Student: An aspartate sits on a strand of the target, a DUF2147 domain-containing protein, amid a largely hydrophobic site. How does the nanobody engage it?

The target sequence: MVFRPYLFAAVLISASVAALSAQADPIQGTWQVEPDHKGQVGQVVIRRCGESFCGRVVKVHDSTGKSVVTRSMGRDLFWGLKAKGNGRYEGGRVWVPLYDREYDAKAQLRGDRLRVLGCIGPLCDGQTWFRSR

The starting nanobody: QVQLVESGGGLVQAGGSLRLSCAASGITVGSYTTGWYRQAPGKERELVAGIYRDNGKLYYADSVKGRFTISRDNAKNTVYLQMNSLKPEDTAVYYCAALRWGPNFAAYWGQGTQVTVSS

In silico complex, binder last:
């Protein structure tokens, strides 16, 4: 009966390491967004949503640094990003309120830089976000 | 307020040429990824040509390569589509679009301009 305690201990150790590794997924957290064409800057929080990742705008400031409220605040802007390895996240969707349409979304993570893409068919536009503290 | 206004459409015989213009206001076209889409009756809207904002790289659908040229004039805040060697299959409403991911994903559309190519 000596092997039973070792099997439980090995499983617990492996599960603990796996849980810590999953908790450390680097796409999660708060990301600083570059200014838009009106000088508005934002923060996006990315969290795990089931087997995928989703994000929402939590803060927007105008060019003078004053907080503003936008239509997309308080709901997920993009979702369904699945990790594909090598910092790739694919299969996501992004919502555009003006036309009530969703489009394809994907991302590439490199260290503290996250490049996100929104696509209308084959044509994509992207931006690099930087991790906030 | 953002506005994209297409012009230059019309009726043309097969083999002819047209130049579409997309005049923008409320945004600077050079700060956006821009493109031309088209939609024929009963079909889904498809990308025809595009210009990426970050590197200026061009995209063309296989069906228009060698016949269509997309360009941008930042001083006039206008995107163009030169369409040569037109075919009846090019008959569609042509839409200009501008897209950029800031805090939100922004996408703007023009109202479209009709192109009709007669055989």

Tutor: Every structure and effect on binding here is a computed estimate, untested by experiment. That aspartate, target D125, meets binder T33, R53 and the backbone of W101. The binder's CDR3 loop lays W101 and F105 against the strands around target V94 and G118, while framework residues cover target I120, P122 and L123.

Student: Is the D54N, A107F candidate predicted to bind the target more strongly?

Tutor: No, it appears comparable. In CDR3, F107 packs against target V96, Y99, Y103 and I120, a patch alanine only grazes. However, neutral N54 in CDR2 gives up the salt bridge to target R115. Gain and loss may cancel, and the starting design remains the incumbent.

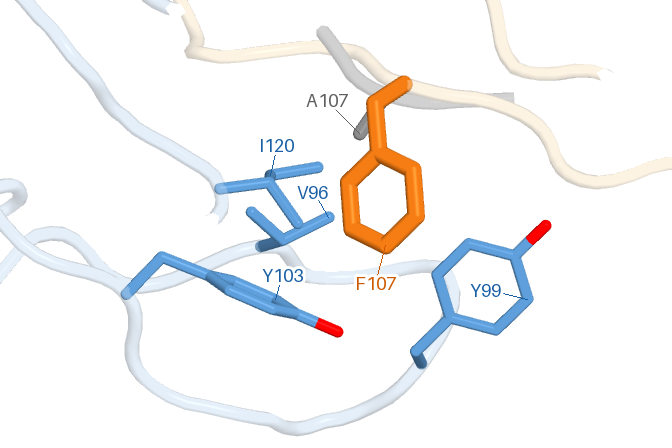
A107F beside target V96, Y99, Y103 and I120, with the old side chain gray, the new one orange and target residues blue. In every panel, a dashed line is a polar contact in that particular model; the text goes by what most predictions agree on, which may be fewer bonds.

Student: Should Y52G, R100M and W101S together be considered a downgrade from the incumbent?

Tutor: Yes, a predicted downgrade. Serine abandons tryptophan's hydrophobic pocket, which includes target F78, V94, V116 and W129. G52 loses the contacts with target P122 and L123, and M100 loses a faint touch on target D125. The emptied pocket is a plausible cause, though it isn't isolated.

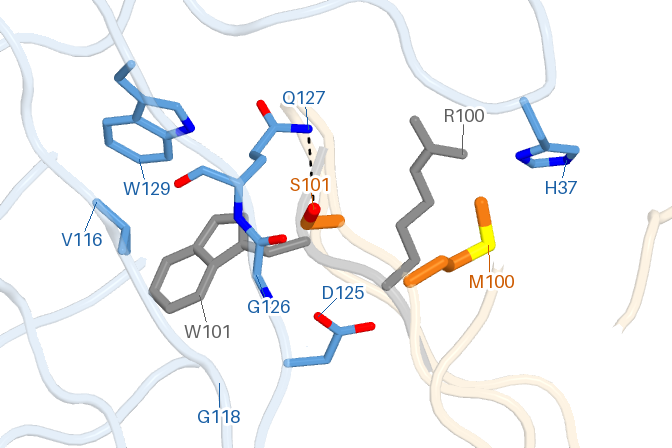
W101S and R100M near target H37, V116, D125 and W129.

Student: Is T33L with L99V harmful or helpful?

Tutor: Very harmful, by prediction. In CDR1, leucine cannot make threonine's hydrogen bond to target D125. The shorter V99 keeps target I120 but no longer reaches C124 or D125, and binder R53 loses its bond to the backbone of target G126. The aspartate probably needs its polar partner.

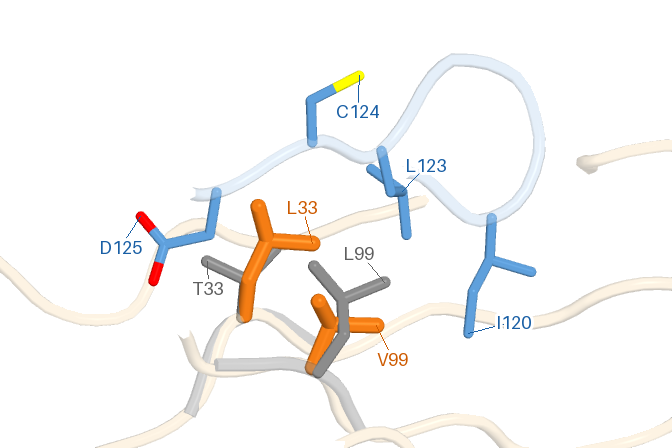
L99V and T33L by target I120, L123, C124 and D125, with the old binder laid onto the new pose.

Student: Is the R53W, F105I candidate expected to bind more strongly?

Tutor: No, it appears to bind far more weakly. The complex has no reliable placement, so the new contacts are unknown. Tryptophan cannot reproduce R53's salt bridge to target D125, and isoleucine removes a ring from beside target V94 and V96. Either could contribute.

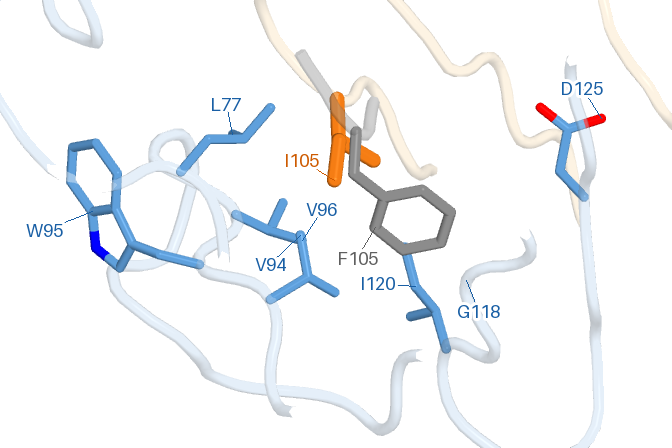
F105I near target V94, V96, G118 and I120.

Student: Would D54E with F105L count as a downgrade?

Tutor: No, a predicted upgrade, and both replacements carry forward. E54 keeps the salt bridge to target R115 with a longer side chain. L105 still rests against target V96, Y103 and G118, though it leaves V94. Better reach or an easier fit may help, but the contacts show no clear reason for the gain.

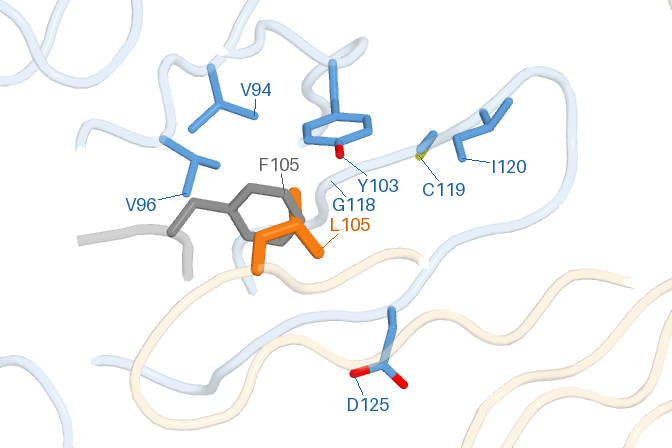
F105L among target V94, V96, Y103 and G118.

Student: Does G50A with G102L harm or help?

Tutor: It apparently harms predicted binding greatly. In the incumbent, G50 brushes target L123, and G102's backbone hydrogen-bonds to target Q127. The candidate's pose is too uncertain to read. Glycine permits tight turns and close approaches, which either added side chain might obstruct.

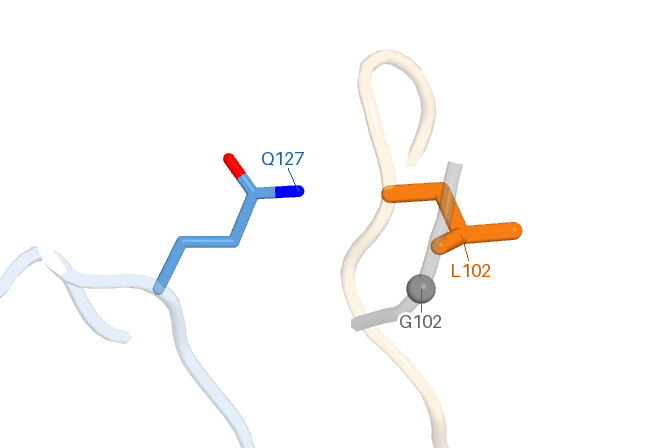
G102L beside target Q127.

Student: Is the Y52S, L105I candidate predicted to bind more strongly?

Tutor: No, it appears comparable, so the incumbent stays. S52 loses tyrosine's hold on target P122 and L123, while I105 trades target Y103 for V94. The pose shifts, and binder Y32 gains a hydrogen bond to target H37, perhaps compensating. Isoleucine is tolerated here, which casts suspicion on R53W in the earlier pair.

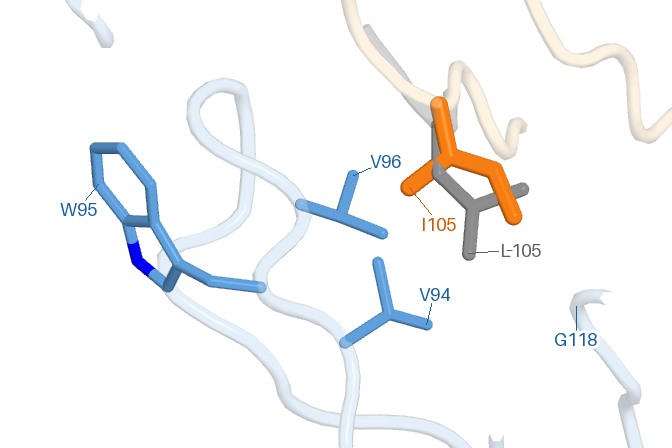
L105I by target V94, W95, V96 and G118, with the old binder laid onto the new pose.

Student: Should T34S with Y52F be considered a downgrade?

Tutor: No, essentially a lateral move in the predictions, and neither is kept. Without its hydroxyl, the ring at 52 loses the hydrogen bond to target P122's backbone, but it retains L123 and adds C124. That bond therefore seems dispensable. Binder residue 34 only skims target L123 either way.

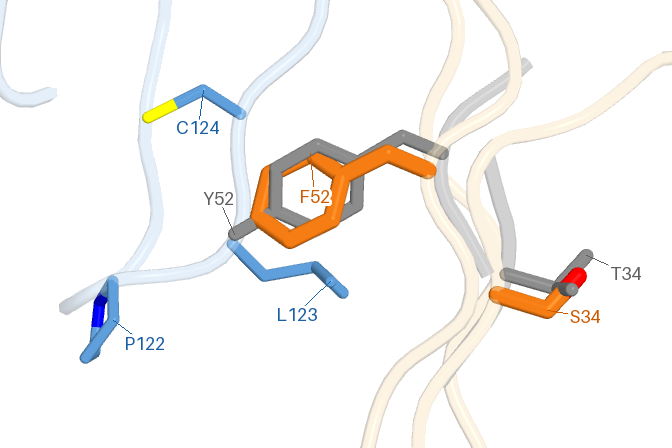
Y52F and T34S near target P122, L123 and C124.

Student: Is W101Y with A107V harmful or helpful?

Tutor: Helpful, according to the predictions, and this becomes the incumbent. Y101 keeps a ring against target V94, V116, L117 and G118, and its backbone now bonds to target Q127 as well as D125. V107 extends alanine's contact with target Y103 to V96, Y99 and I120. Fuller coverage of that hydrophobic patch may help, though credit cannot be divided.

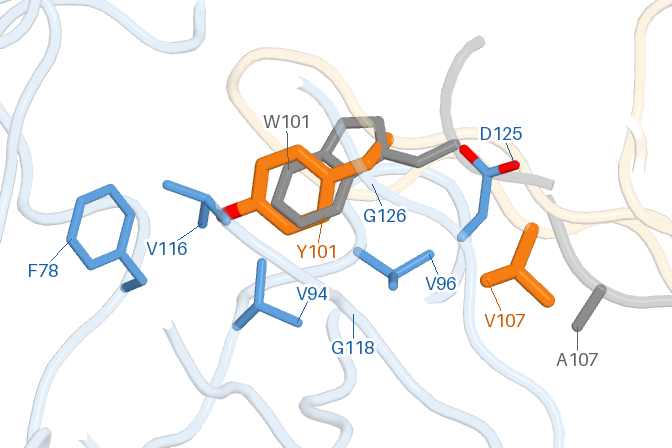
W101Y and A107V among target V94, V96, V116, G118 and D125.

Student: Is the Y101S, G102K candidate expected to bind more strongly?

Tutor: No, it appears to bind far more weakly. S101 keeps the backbone hydrogen bonds but withdraws from target V94, V116, L117 and W129. K102 gains a salt bridge to target E34, yet that doesn't rescue the pair. Both serine candidates at 101 fare badly, suggesting that the pocket needs filling, although losing glycine could also cost.

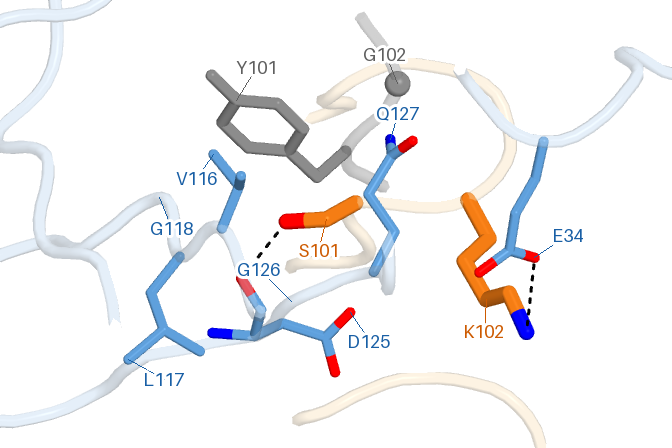
Y101S and G102K near target E34, V116, D125 and Q127.

Student: Is Y32H with R100K a downgrade from the incumbent?

Tutor: Yes, a computed downgrade. Neither residue at 32 touches the target consistently, and lysine at 100 merely drops a glancing contact with target H37. Binder P103 also leaves target V57. These small changes don't really explain the result.

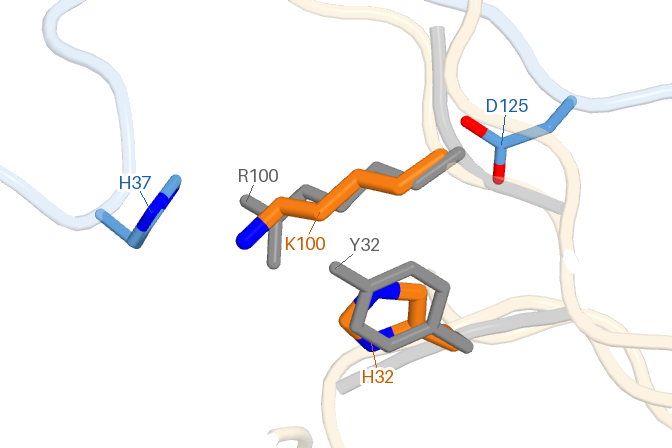
R100K and Y32H near target H37 and D125.

Student: Are T33S, P103Y and A106T together harmful or helpful?

Tutor: Helpful, as modelled, and all three join the incumbent. The binder's new Y103 keeps proline's contacts with target V33 and V57 and exchanges L77 for V60, so a broad ring plausibly suits this valine patch. S33 preserves the hydroxyl and the hydrogen bond to target D125. T106, like alanine, makes no lasting contact. No single replacement can claim the gain.

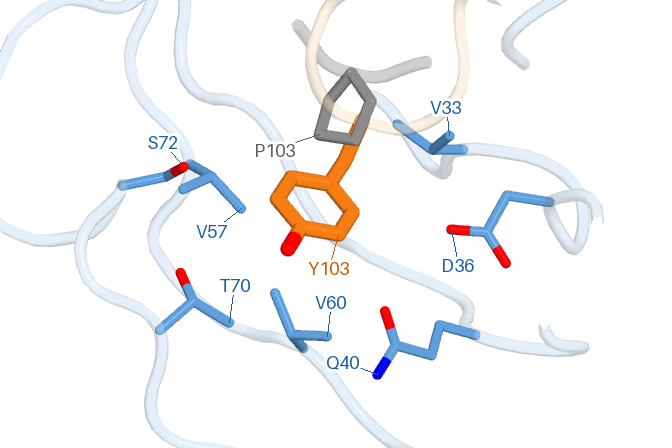
P103Y beside target V33, D36, V57 and V60.

Student: Is the candidate with binder Y103D and Y108H predicted to bind more strongly?

Tutor: No, it appears to bind far more weakly. D103 abandons the valine patch and brings a negative charge close to target D36, where repulsion is likely. H108 loses tyrosine's packing against target L98 and only grazes Y99. Binder Y32 also loses the hold it has on target H37 in the incumbent.

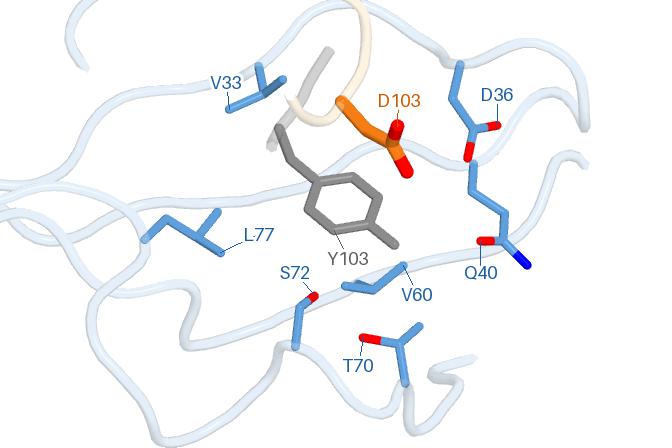
Binder Y103D near target V33, D36 and V60.

Student: Should Y32I with S33L be considered a downgrade?

Tutor: Yes, a large predicted downgrade. I32 loses both packing and hydrogen bonding with target H37. L33 still lies against target D125 but cannot hydrogen-bond to it, and binder E54's salt bridge to target R115 disappears. Both candidates with leucine at 33 suffer heavily, which suggests that a small hydroxyl side chain belongs there.

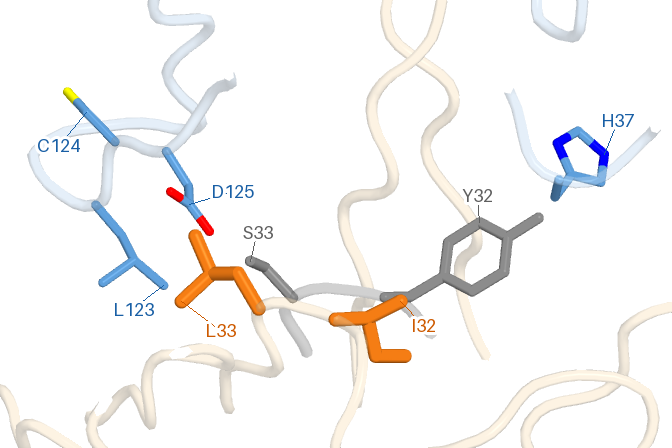
S33L and Y32I near target H37, L123, C124 and D125.

Student: Is binder Y103R with V107A harmful or helpful?

Tutor: Harmful, the predictions suggest. R103 leaves the valine patch to lie against target D36. A107 retains only faint contact with target Y103 and I120, losing V96 and Y99. Two hydrophobic patches thus lose cover, and a positive charge near the aspartate seemingly cannot make up for that.

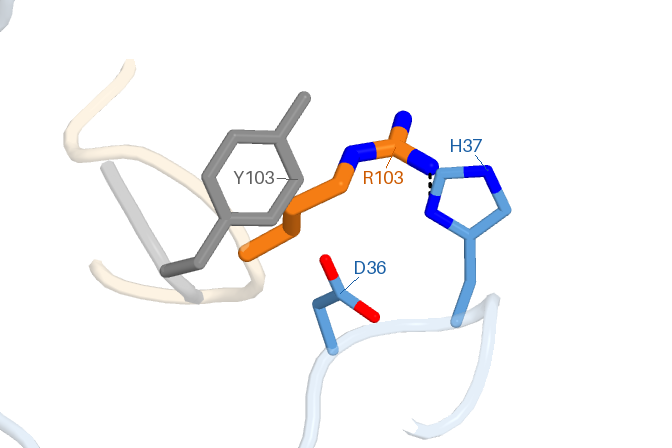
Binder Y103R by target D36 and H37, with the old binder laid onto the new pose.

Student: Is the candidate with binder Y103G, N104Y and V107A expected to bind more strongly?

Tutor: No, it appears to bind far more weakly. G103 gains a backbone hydrogen bond to target Q127 but has no side chain for the valines. Y104 swaps asparagine's hydrogen bond to target S72 for packing against L77, and A107 keeps only target Y103. Since the previous candidate also carries V107A, the steeper fall probably comes from binder positions 103 or 104.

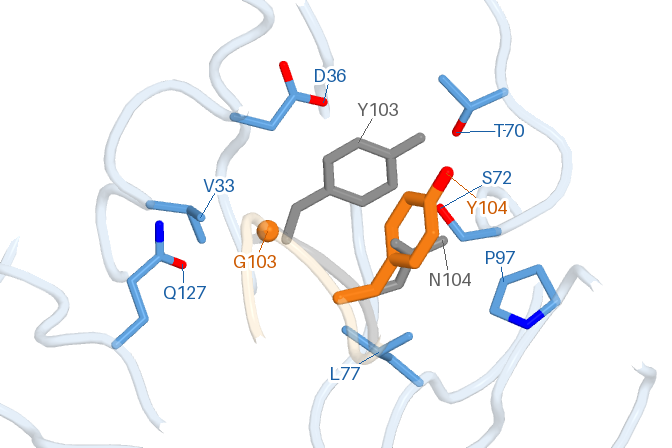
Binder Y103G and N104Y near target V33, S72, L77 and Q127.

Student: Would R53S with G102R count as a downgrade?

Tutor: Yes, a predicted downgrade. S53 hydrogen-bonds to target D125 but forfeits arginine's salt bridge there and its bond to target G126's backbone. R102 gains packing against target V33 and a salt bridge to D36, while binder Y32 lets go of target H37. The new charge pair may be a poor exchange for the old one, or the loop may prefer glycine.

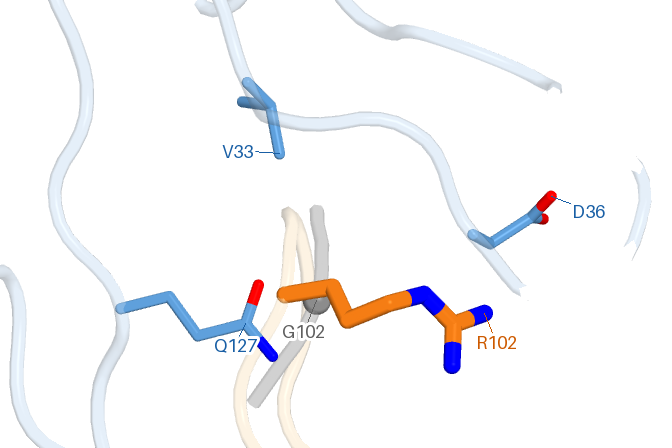
G102R beside target V33, D36 and Q127.

Student: Which design comes out best overall?

Tutor: The incumbent carrying T33S, D54E, W101Y, P103Y, F105L, A106T and A107V. It is predicted to be far better than the start, with a confidently modelled interface.

Its sequence: QVQLVESGGGLVQAGGSLRLSCAASGITVGSYSTGWYRQAPGKERELVAGIYRENGKLYYADSVKGRFTISRDNAKNTVYLQMNSLKPEDTAVYYCAALRYGYNLTVYWGQGTQVTVSS

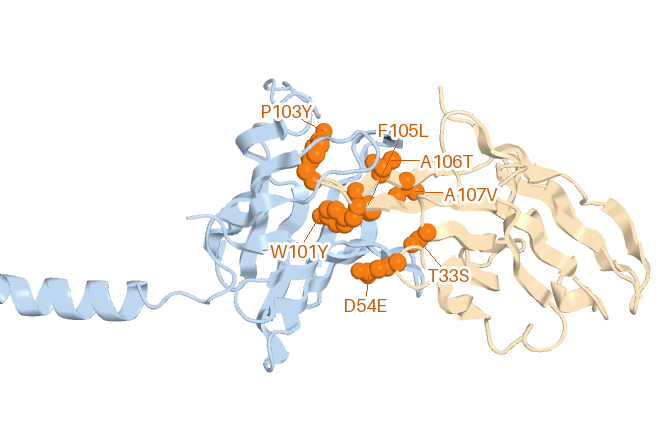
The whole final complex, with the target pale blue, the binder pale orange and side chains that differ from the start as orange spheres.

Student: What does this target want from a binder?

Tutor: The predictions favor polar partners around target D125: a small hydroxyl side chain at binder 33, arginine at 53 and the backbone of 101. An acid at binder 54 pairs with target R115, tyrosine at 32 meets target H37, and asparagine at 104 bonds to target S72.

They also favor hydrophobic coverage by CDR3. That means an aromatic ring at 101 for the pocket by target V94 and V116, tyrosine at 103 for the valine patch, leucine or perhaps isoleucine at 105, valine at 107 near target V96 and I120, and tyrosine at 108 against target L98. Binder position 52 seems more forgiving.

They disfavor serine at 101, leucine at 33, a charged residue or glycine at 103, and replacing binder R53 or G102. Because the replacements come in groups, each preference is an inference. Even the candidates that add a salt bridge from position 102 fare worse in the predictions while giving up the pocket or the charge pair at target D125.